# Editing a minibinder against a bacterial carbonic anhydrase

A histidine, set in a helix beside a serine and several leucines, marked the site addressed by this 80-residue minibinder. The target was a carbonic anhydrase from an unclassified Planctomycetota bacterium, possibly one domain of a larger protein. All structures and binding effects here were computed, not measured, and may be mistaken.

Target sequence: MNVYEVIPRVSPEAIVVYCCDPRFQTAFGPFVESELGLKKGQYVPLVVAGGAGVLANPDRLPNEFEFLKNRFELFHEHFASIRRLVLINHEDCVYYKTLAGKIPALEEYAAEPCHWPREDLTRIAQTFDRLLSHLGWGVELYYAGFTNGDRSQVAFDRIRV

Starting binder: GFDEPAYVARTTRKFAEALREFARNDGPPEQVPLLFAFADAVERGDLDEIASIIRALRAAGASRSDLWLYRGQYRFIRSN

The binder's first and fourth helices met the target's stretch from Asp129 to His134, while binder Phe2 lay against Phe65, Glu66 and Lys69 on another target helix. Each mutant was made from, and compared with, the best design so far, called the incumbent. Edited residues always belong to the binder, and the partners they touch to the target.

## Trp68Arg

Trp68, in the fourth helix, rested against target Arg83. Under Trp68Arg, predicted binding was far better, and this mutant became the incumbent. The arginine kept that contact and added target Gly136. With no salt bridge formed, shedding the bulky, rigid indole may have mattered more than gaining a charge.

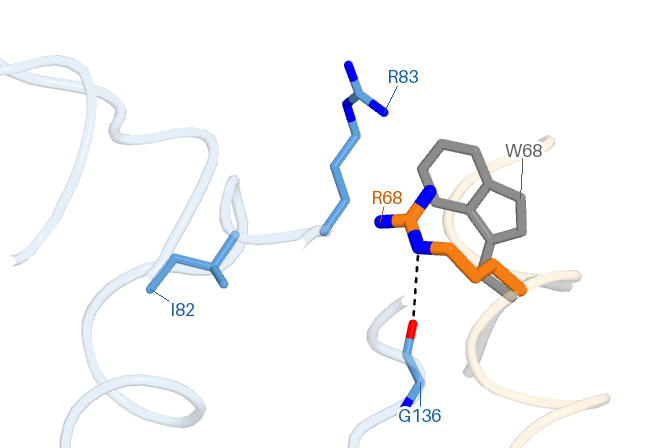
Trp68Arg near target Ile82, Arg83 and Gly136, with the old side chain gray, the new one orange and target residues blue. The close-ups each come from a single predicted structure, whose polar contacts are dashed; the description keeps to bonds found in a majority of the models.

## Gln73Tyr

Gln73, also in the fourth helix, leaned on target His134. If Gln73Tyr was made, the binder was expected to bind worse, so glutamine stayed. Tyrosine still met His134. Binder Phe2 and Arg75 gained contacts while Arg68 left target Arg83, shifts that did not explain the decline.

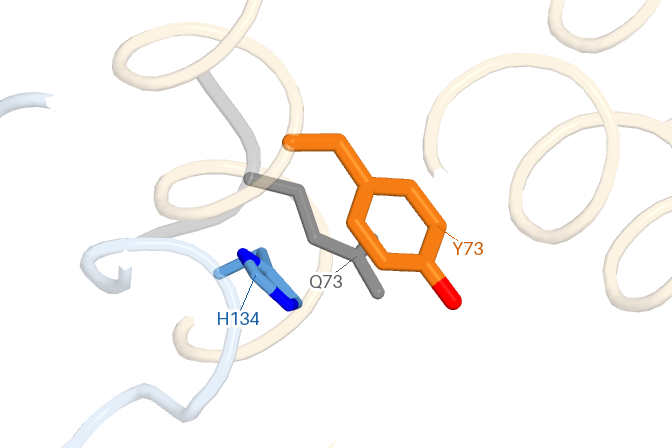
Gln73Tyr beside target His134.

## Tyr7His, Gln73Asn and Phe76His

Tyr7, in the first helix, touched target Lys69 and Leu131 and hydrogen-bonded to the latter's backbone. Gln73 met His134, and Phe76 covered Leu131 and His134. The binder with these edits was predicted to bind far less avidly than the incumbent and was dropped. No reliable complex emerged, perhaps because smaller, more polar rings covered Leu131 poorly.

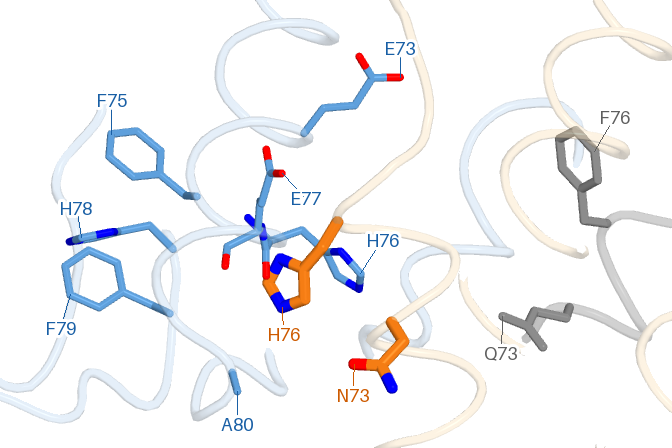
Phe76His and Gln73Asn, laid onto the earlier pose, with target residues Glu73 and Phe75 through Ala80.

## Phe15Gly, Gln73Trp and Phe76Leu

Phe15, in the first helix, joined Gln73 and Phe76 around target His134, and Phe76 also made a backbone hydrogen bond to Ser133. When the binder carried all three edits, its predicted affinity rose, making it the new incumbent.

Gly15 made no lasting contact, Trp73 lay against His134, and Leu76 preserved the phenylalanine's interactions. Binder Phe2 gained a backbone-to-backbone hydrogen bond with target Pro58 and contact with Lys69 but left Glu66, while binder Arg68 left Arg83. Redistributing bulk around His134 may have seated the binder better, though no single edit could be credited.

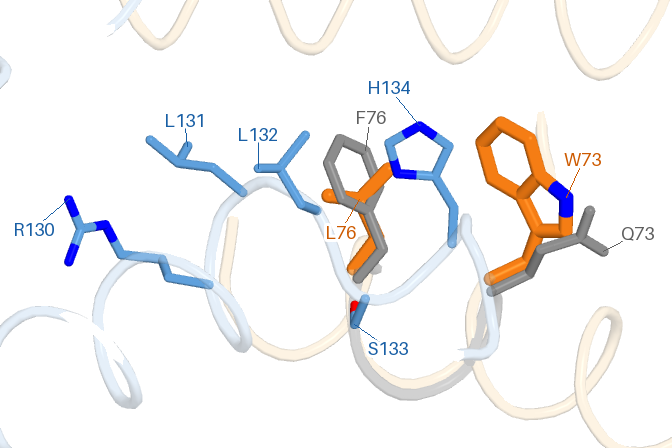
Phe76Leu and Gln73Trp against target Arg130 through His134.

## Gly1Asn

Gly1, at the binder's N-terminus, only grazed target Pro58, Asp59 and Pro62. What Gly1Asn did to computed binding was reduce it, so glycine remained. Asparagine brushed Asp59 and Pro62, while neighboring Phe2 regained Glu66 but lost its Pro58 hydrogen bond and its contact with Leu131. Glycine's flexibility may have helped Phe2 settle.

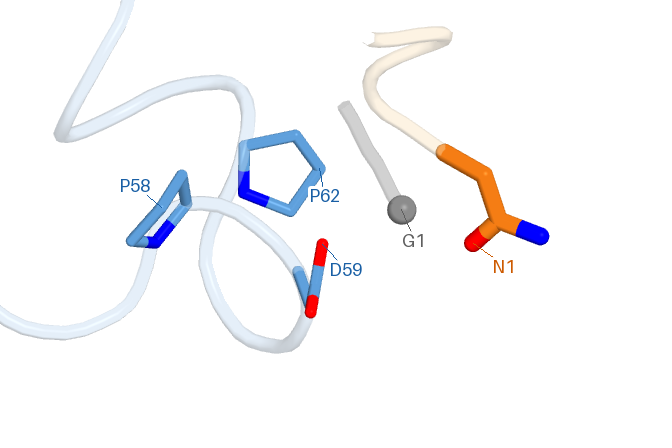
Gly1Asn near target Pro58, Asp59 and Pro62.

## Phe2Gly, Arg75Glu and Ser79Thr

Phe2 nestled among target Pro58, Pro62, Phe65, Lys69 and Leu131. In the fourth helix, Arg75 formed a salt bridge with Asp129, and Ser79 touched Arg130. These edits probably impaired binding severely, by prediction, and were discarded. The model could not place the binder with confidence. Emptying a hydrophobic patch and facing Asp129 with another acid were both plausible causes.

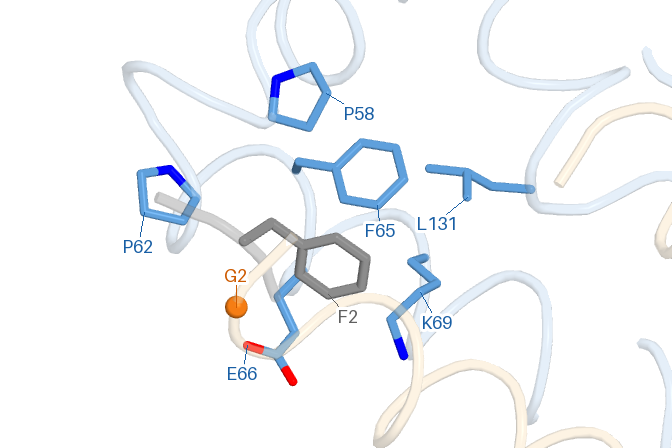
Phe2Gly, laid onto the earlier pose, among target Pro58, Pro62, Phe65, Glu66, Lys69 and Leu131.

## Thr11His, Trp73Tyr and Asn80Asp

Thr11, in the first helix, and Trp73 both touched target His134, while the terminal Asn80 hydrogen-bonded to the backbone of Arg130. Under these edits, modelled binding was far worse, and none was kept. The binding mode became uncertain. Histidine may have crowded His134, and aspartate lacks asparagine's hydrogen-bond-donating amide.

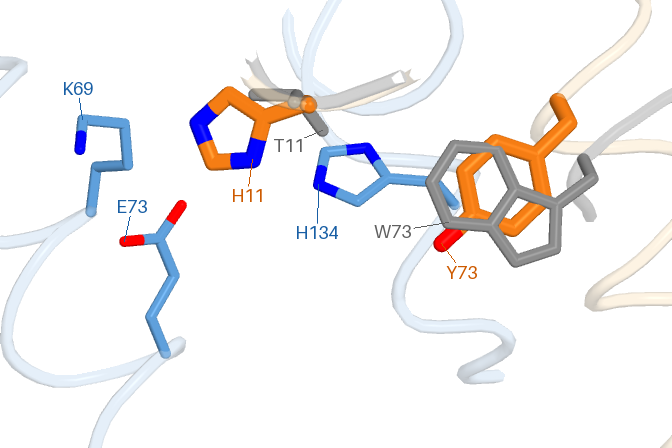
Thr11His and Trp73Tyr near target Lys69, Glu73 and His134.

## Phe2Met, Trp73Met and Arg75Val

Phe2 occupied the patch beside target Phe65, Trp73 met His134, and Arg75 paired with Asp129. With these edits made, the binder was expected to bind far worse, and the incumbent stood. No dependable pose was found. Flexible methionines may have replaced flat rings poorly, and valine could not form the salt bridge.

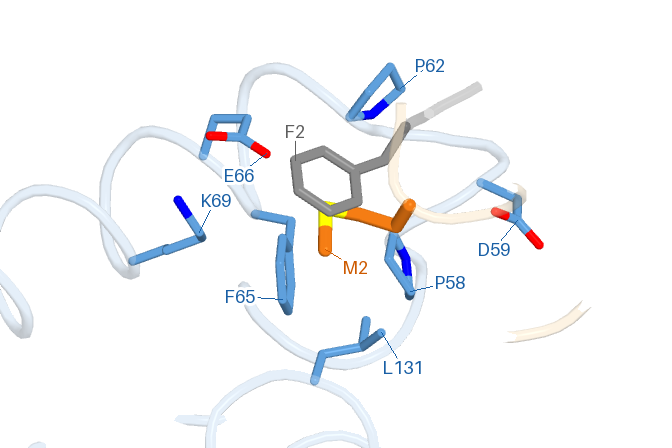
Phe2Met among target Pro58, Pro62, Phe65, Lys69 and Leu131.

## Tyr7Asp, Leu69Met and Leu76Phe

Tyr7 and Leu76 shared target Leu131, while binder Leu69 lightly brushed target His76 and His134 through Gly136. The binder with these edits was predicted to bind far less avidly and was set aside. Its placement was unresolved. Tyr7Asp was the likeliest suspect, trading a ring for a short, charged group beside a leucine, whereas phenylalanine had already been accommodated at position 76.

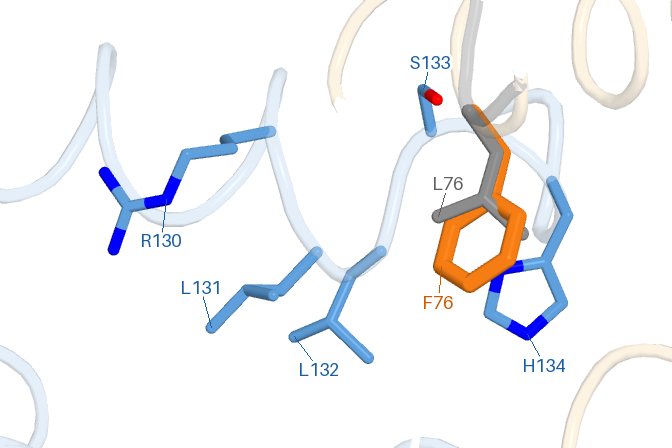
Leu76Phe, laid onto the earlier pose, against target Arg130 through His134.

## Leu76His

Leu76 spanned target Leu131 and His134, with its backbone bonded to Ser133. When the binder carried Leu76His, its predicted affinity fell sharply, so leucine stayed. Histidine retained Ser133 and His134 but lost Leu131. Regained contacts from binder Phe2 to Glu66 and Arg68 to Arg83 did not compensate. This lone edit suggested that position 76 needed a nonpolar surface against Leu131.

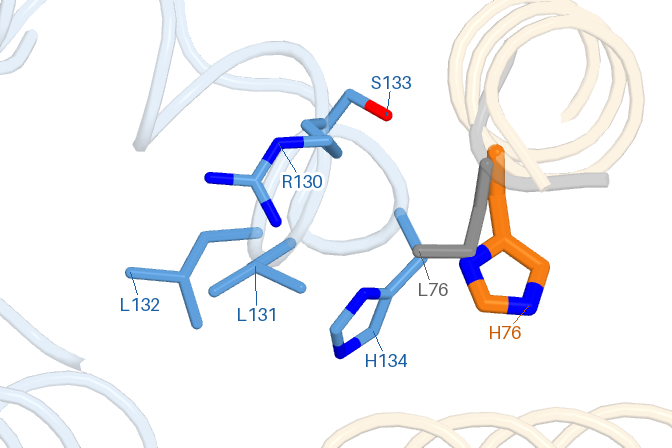
Leu76His against target Arg130 through His134.

## Thr11Tyr, Arg68Asn and Leu76Glu

Thr11 touched target His134, Arg68 lay on Gly136, and Leu76 covered Leu131 and His134. What this mutant did to computed binding was reduce it greatly, and it was abandoned. No trustworthy complex formed. A carboxylate beside Leu131 would be costly to strip of water, though the other edits may have contributed.

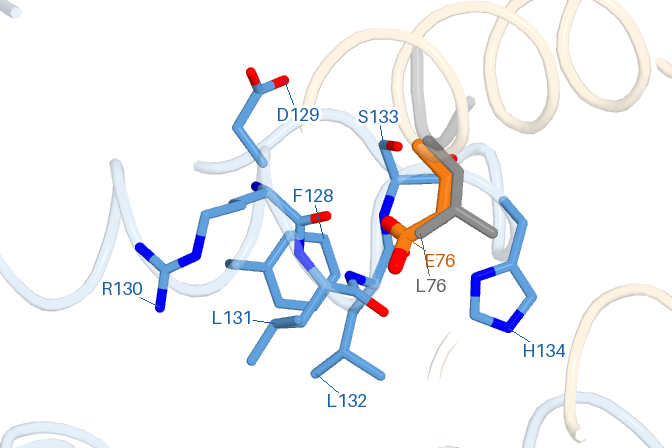
Leu76Glu, laid onto the earlier pose, against target Phe128 through His134.

## Leu76Ile

Leu76 combined nonpolar contact at target Leu131 and His134 with its backbone bond to Ser133. Leu76Ile probably impaired binding, according to the model, and was not adopted. Isoleucine kept both contacts and added Leu132, but the hydrogen bond disappeared. Branching close to the backbone may have nudged the helix away, implying that shape mattered alongside hydrophobicity.

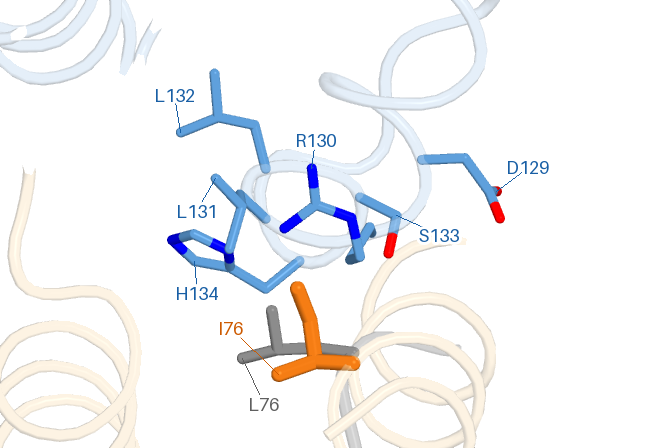
Leu76Ile against target Asp129 through His134.

## Phe2Tyr, Leu76Tyr and Ser79Asn

Phe2 and Leu76 each touched target Leu131, and Ser79 adjoined Arg130. Under these edits, predicted binding was far worse, leaving the incumbent in place. The model settled on no clear arrangement. Either tyrosine may have pushed a hydroxyl into largely nonpolar surroundings.

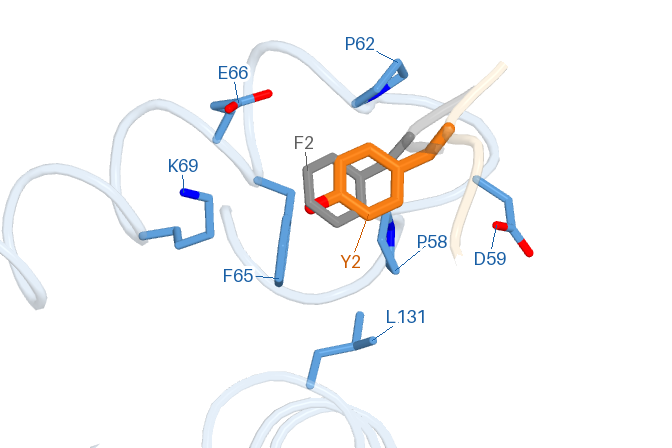
Phe2Tyr among target Pro58, Pro62, Phe65, Lys69 and Leu131.

## Phe2Ile, Tyr7Asp and Leu69Ser

Phe2 and Tyr7 both contacted target Lys69 and Leu131, whereas binder Leu69 scarcely reached the target. If these edits were made, the binder was expected to bind far worse, so they were rejected. Without a credible pose the cause stayed uncertain, but both rings covering Lys69 and Leu131 had been removed.

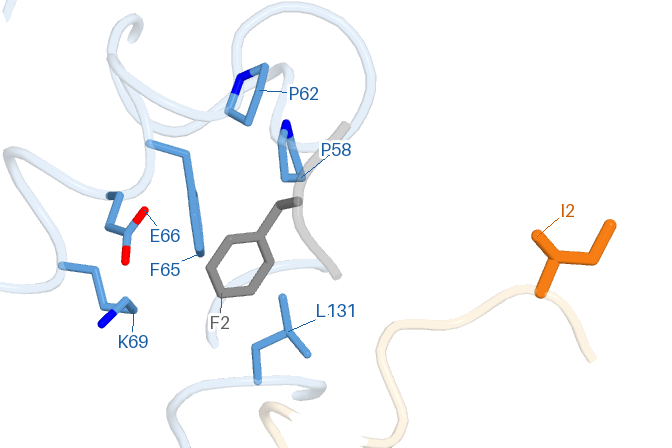
Phe2Ile, laid onto the earlier pose, among target Pro58, Pro62, Phe65, Glu66, Lys69 and Leu131.

## Thr11Ser, Arg68Trp and Leu76Phe

Thr11 met target His134, Arg68 met Gly136, and Leu76 lay across Leu131 and His134. The binder with these edits was predicted to bind less avidly than the incumbent and went no further.

Ser11 only skimmed target Glu73 and His134, Trp68 spread over Gly136, Trp137 and Gly138, and Phe76 kept the leucine's interactions. Binder Phe2 regained Glu66 but lost Pro58 and Leu131. The restored aromatic bulk may have shifted the binder, or threonine's methyl group may have been missed.

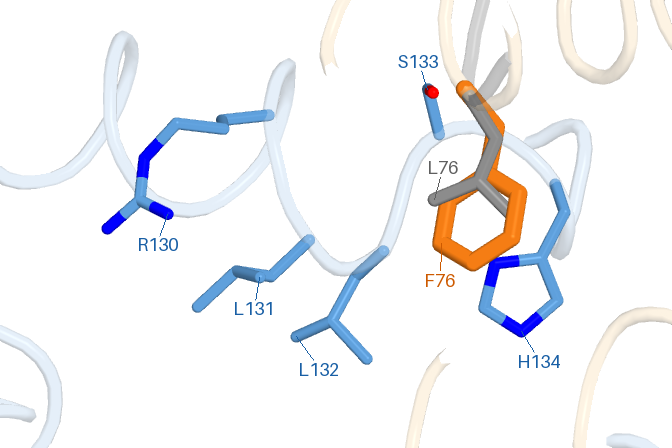
Leu76Phe against target Arg130 through His134.

## Glu4Met, Tyr7Leu and Thr11Gln

Along the first helix, Glu4 formed a salt bridge with target Arg130 and touched Leu131, despite lying near the like-charged Asp59. Tyr7 bonded to Leu131's backbone, and Thr11 met His134. When the binder carried these edits, its predicted affinity dropped steeply, and they were not retained. No convincing pose remained, possibly because methionine and leucine could supply neither the salt bridge nor the hydroxyl.

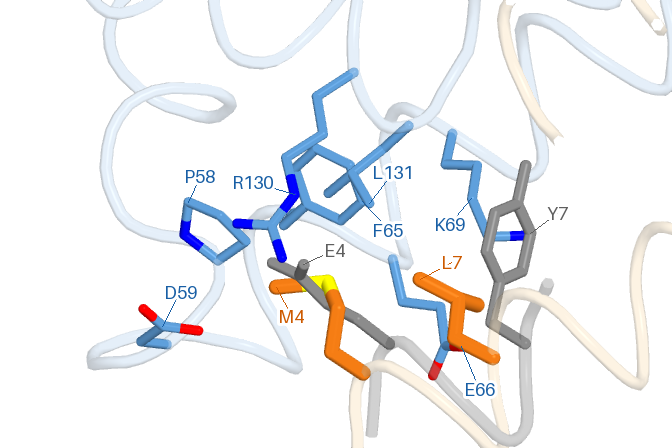
Glu4Met and Tyr7Leu near target Asp59, Lys69, Arg130 and Leu131.

## Glu4Leu, Tyr7Arg and Asn80Phe

Glu4 and Asn80 held target Arg130 by its side chain and backbone respectively, and Tyr7 lay against Lys69 and Leu131. What this mutant did to computed binding was reduce it drastically, so the incumbent remained. The binder's position was again undetermined. Both polar partners of Arg130 were gone, and the new arginine may have repelled target Lys69.

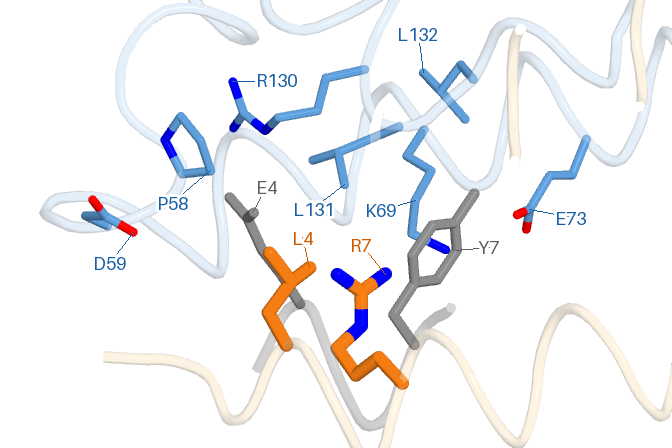
Tyr7Arg and Glu4Leu, laid onto the earlier pose, near target Asp59, Lys69, Arg130 and Leu131.

## Arg68Ile

Arg68 rested on target Gly136. Arg68Ile probably made no real difference to predicted binding, and arginine was retained. Isoleucine touched the same glycine, suggesting that this position needed no positive charge and that the earlier gain came from removing tryptophan.

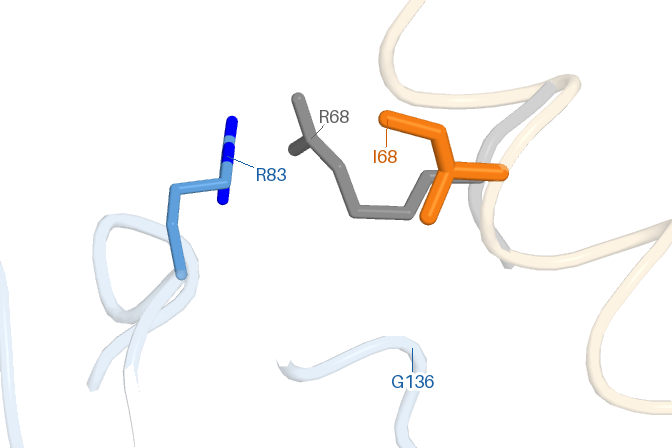
Arg68Ile near target Arg83 and Gly136.

## The final design

The best design carried Phe15Gly, Trp68Arg, Gln73Trp and Phe76Leu. It was predicted to bind far better than the starting binder, with a confidently modelled interface.

Final binder: GFDEPAYVARTTRKGAEALREFARNDGPPEQVPLLFAFADAVERGDLDEIASIIRALRAAGASRSDLRLYRGWYRLIRSN

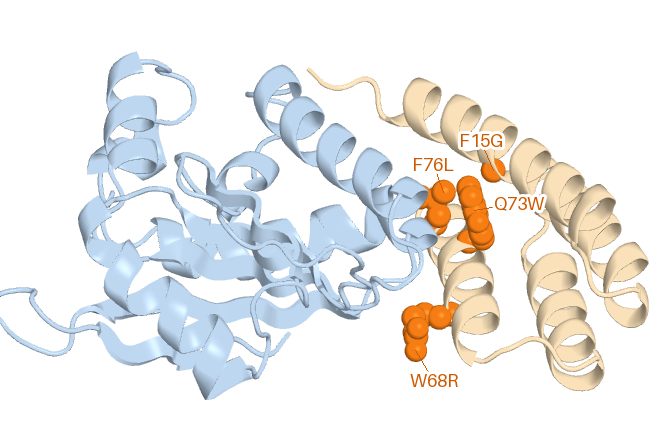
The final complex, with the target pale blue, the binder pale orange and side chains that differ from the start as orange spheres.

## What the target wanted

The predictions favored nonpolar cover for target Leu131, supplied by binder Phe2, Tyr7 and Leu76. Position 76 had the clearest preference: leucine outperformed both polar histidine and beta-branched isoleucine. Phe2 also filled the patch around target Pro58, Pro62 and Phe65, and fared better after glycine than asparagine. Tyr7 combined a ring with a hydrogen bond.

Around target His134, the favored arrangement placed Thr11 and Trp73 against the ring, while binder Gly72 and Leu76 made backbone hydrogen bonds along the Ser133–His134 segment. Position 68 accepted arginine or isoleucine, and tryptophan was best avoided there.

The favored design also matched charges, with binder Glu4 facing target Arg130 and binder Arg75 facing target Asp129, while Asn80 bonded to Arg130's backbone. Positions 2, 4, 7, 11, 15, 75, 79 and 80 were only edited in combination, so their individual preferences remained inferences. Overall, the predictions weighed against polar replacements at position 76, against giving up the rings at positions 2 and 7, and against breaking either salt bridge.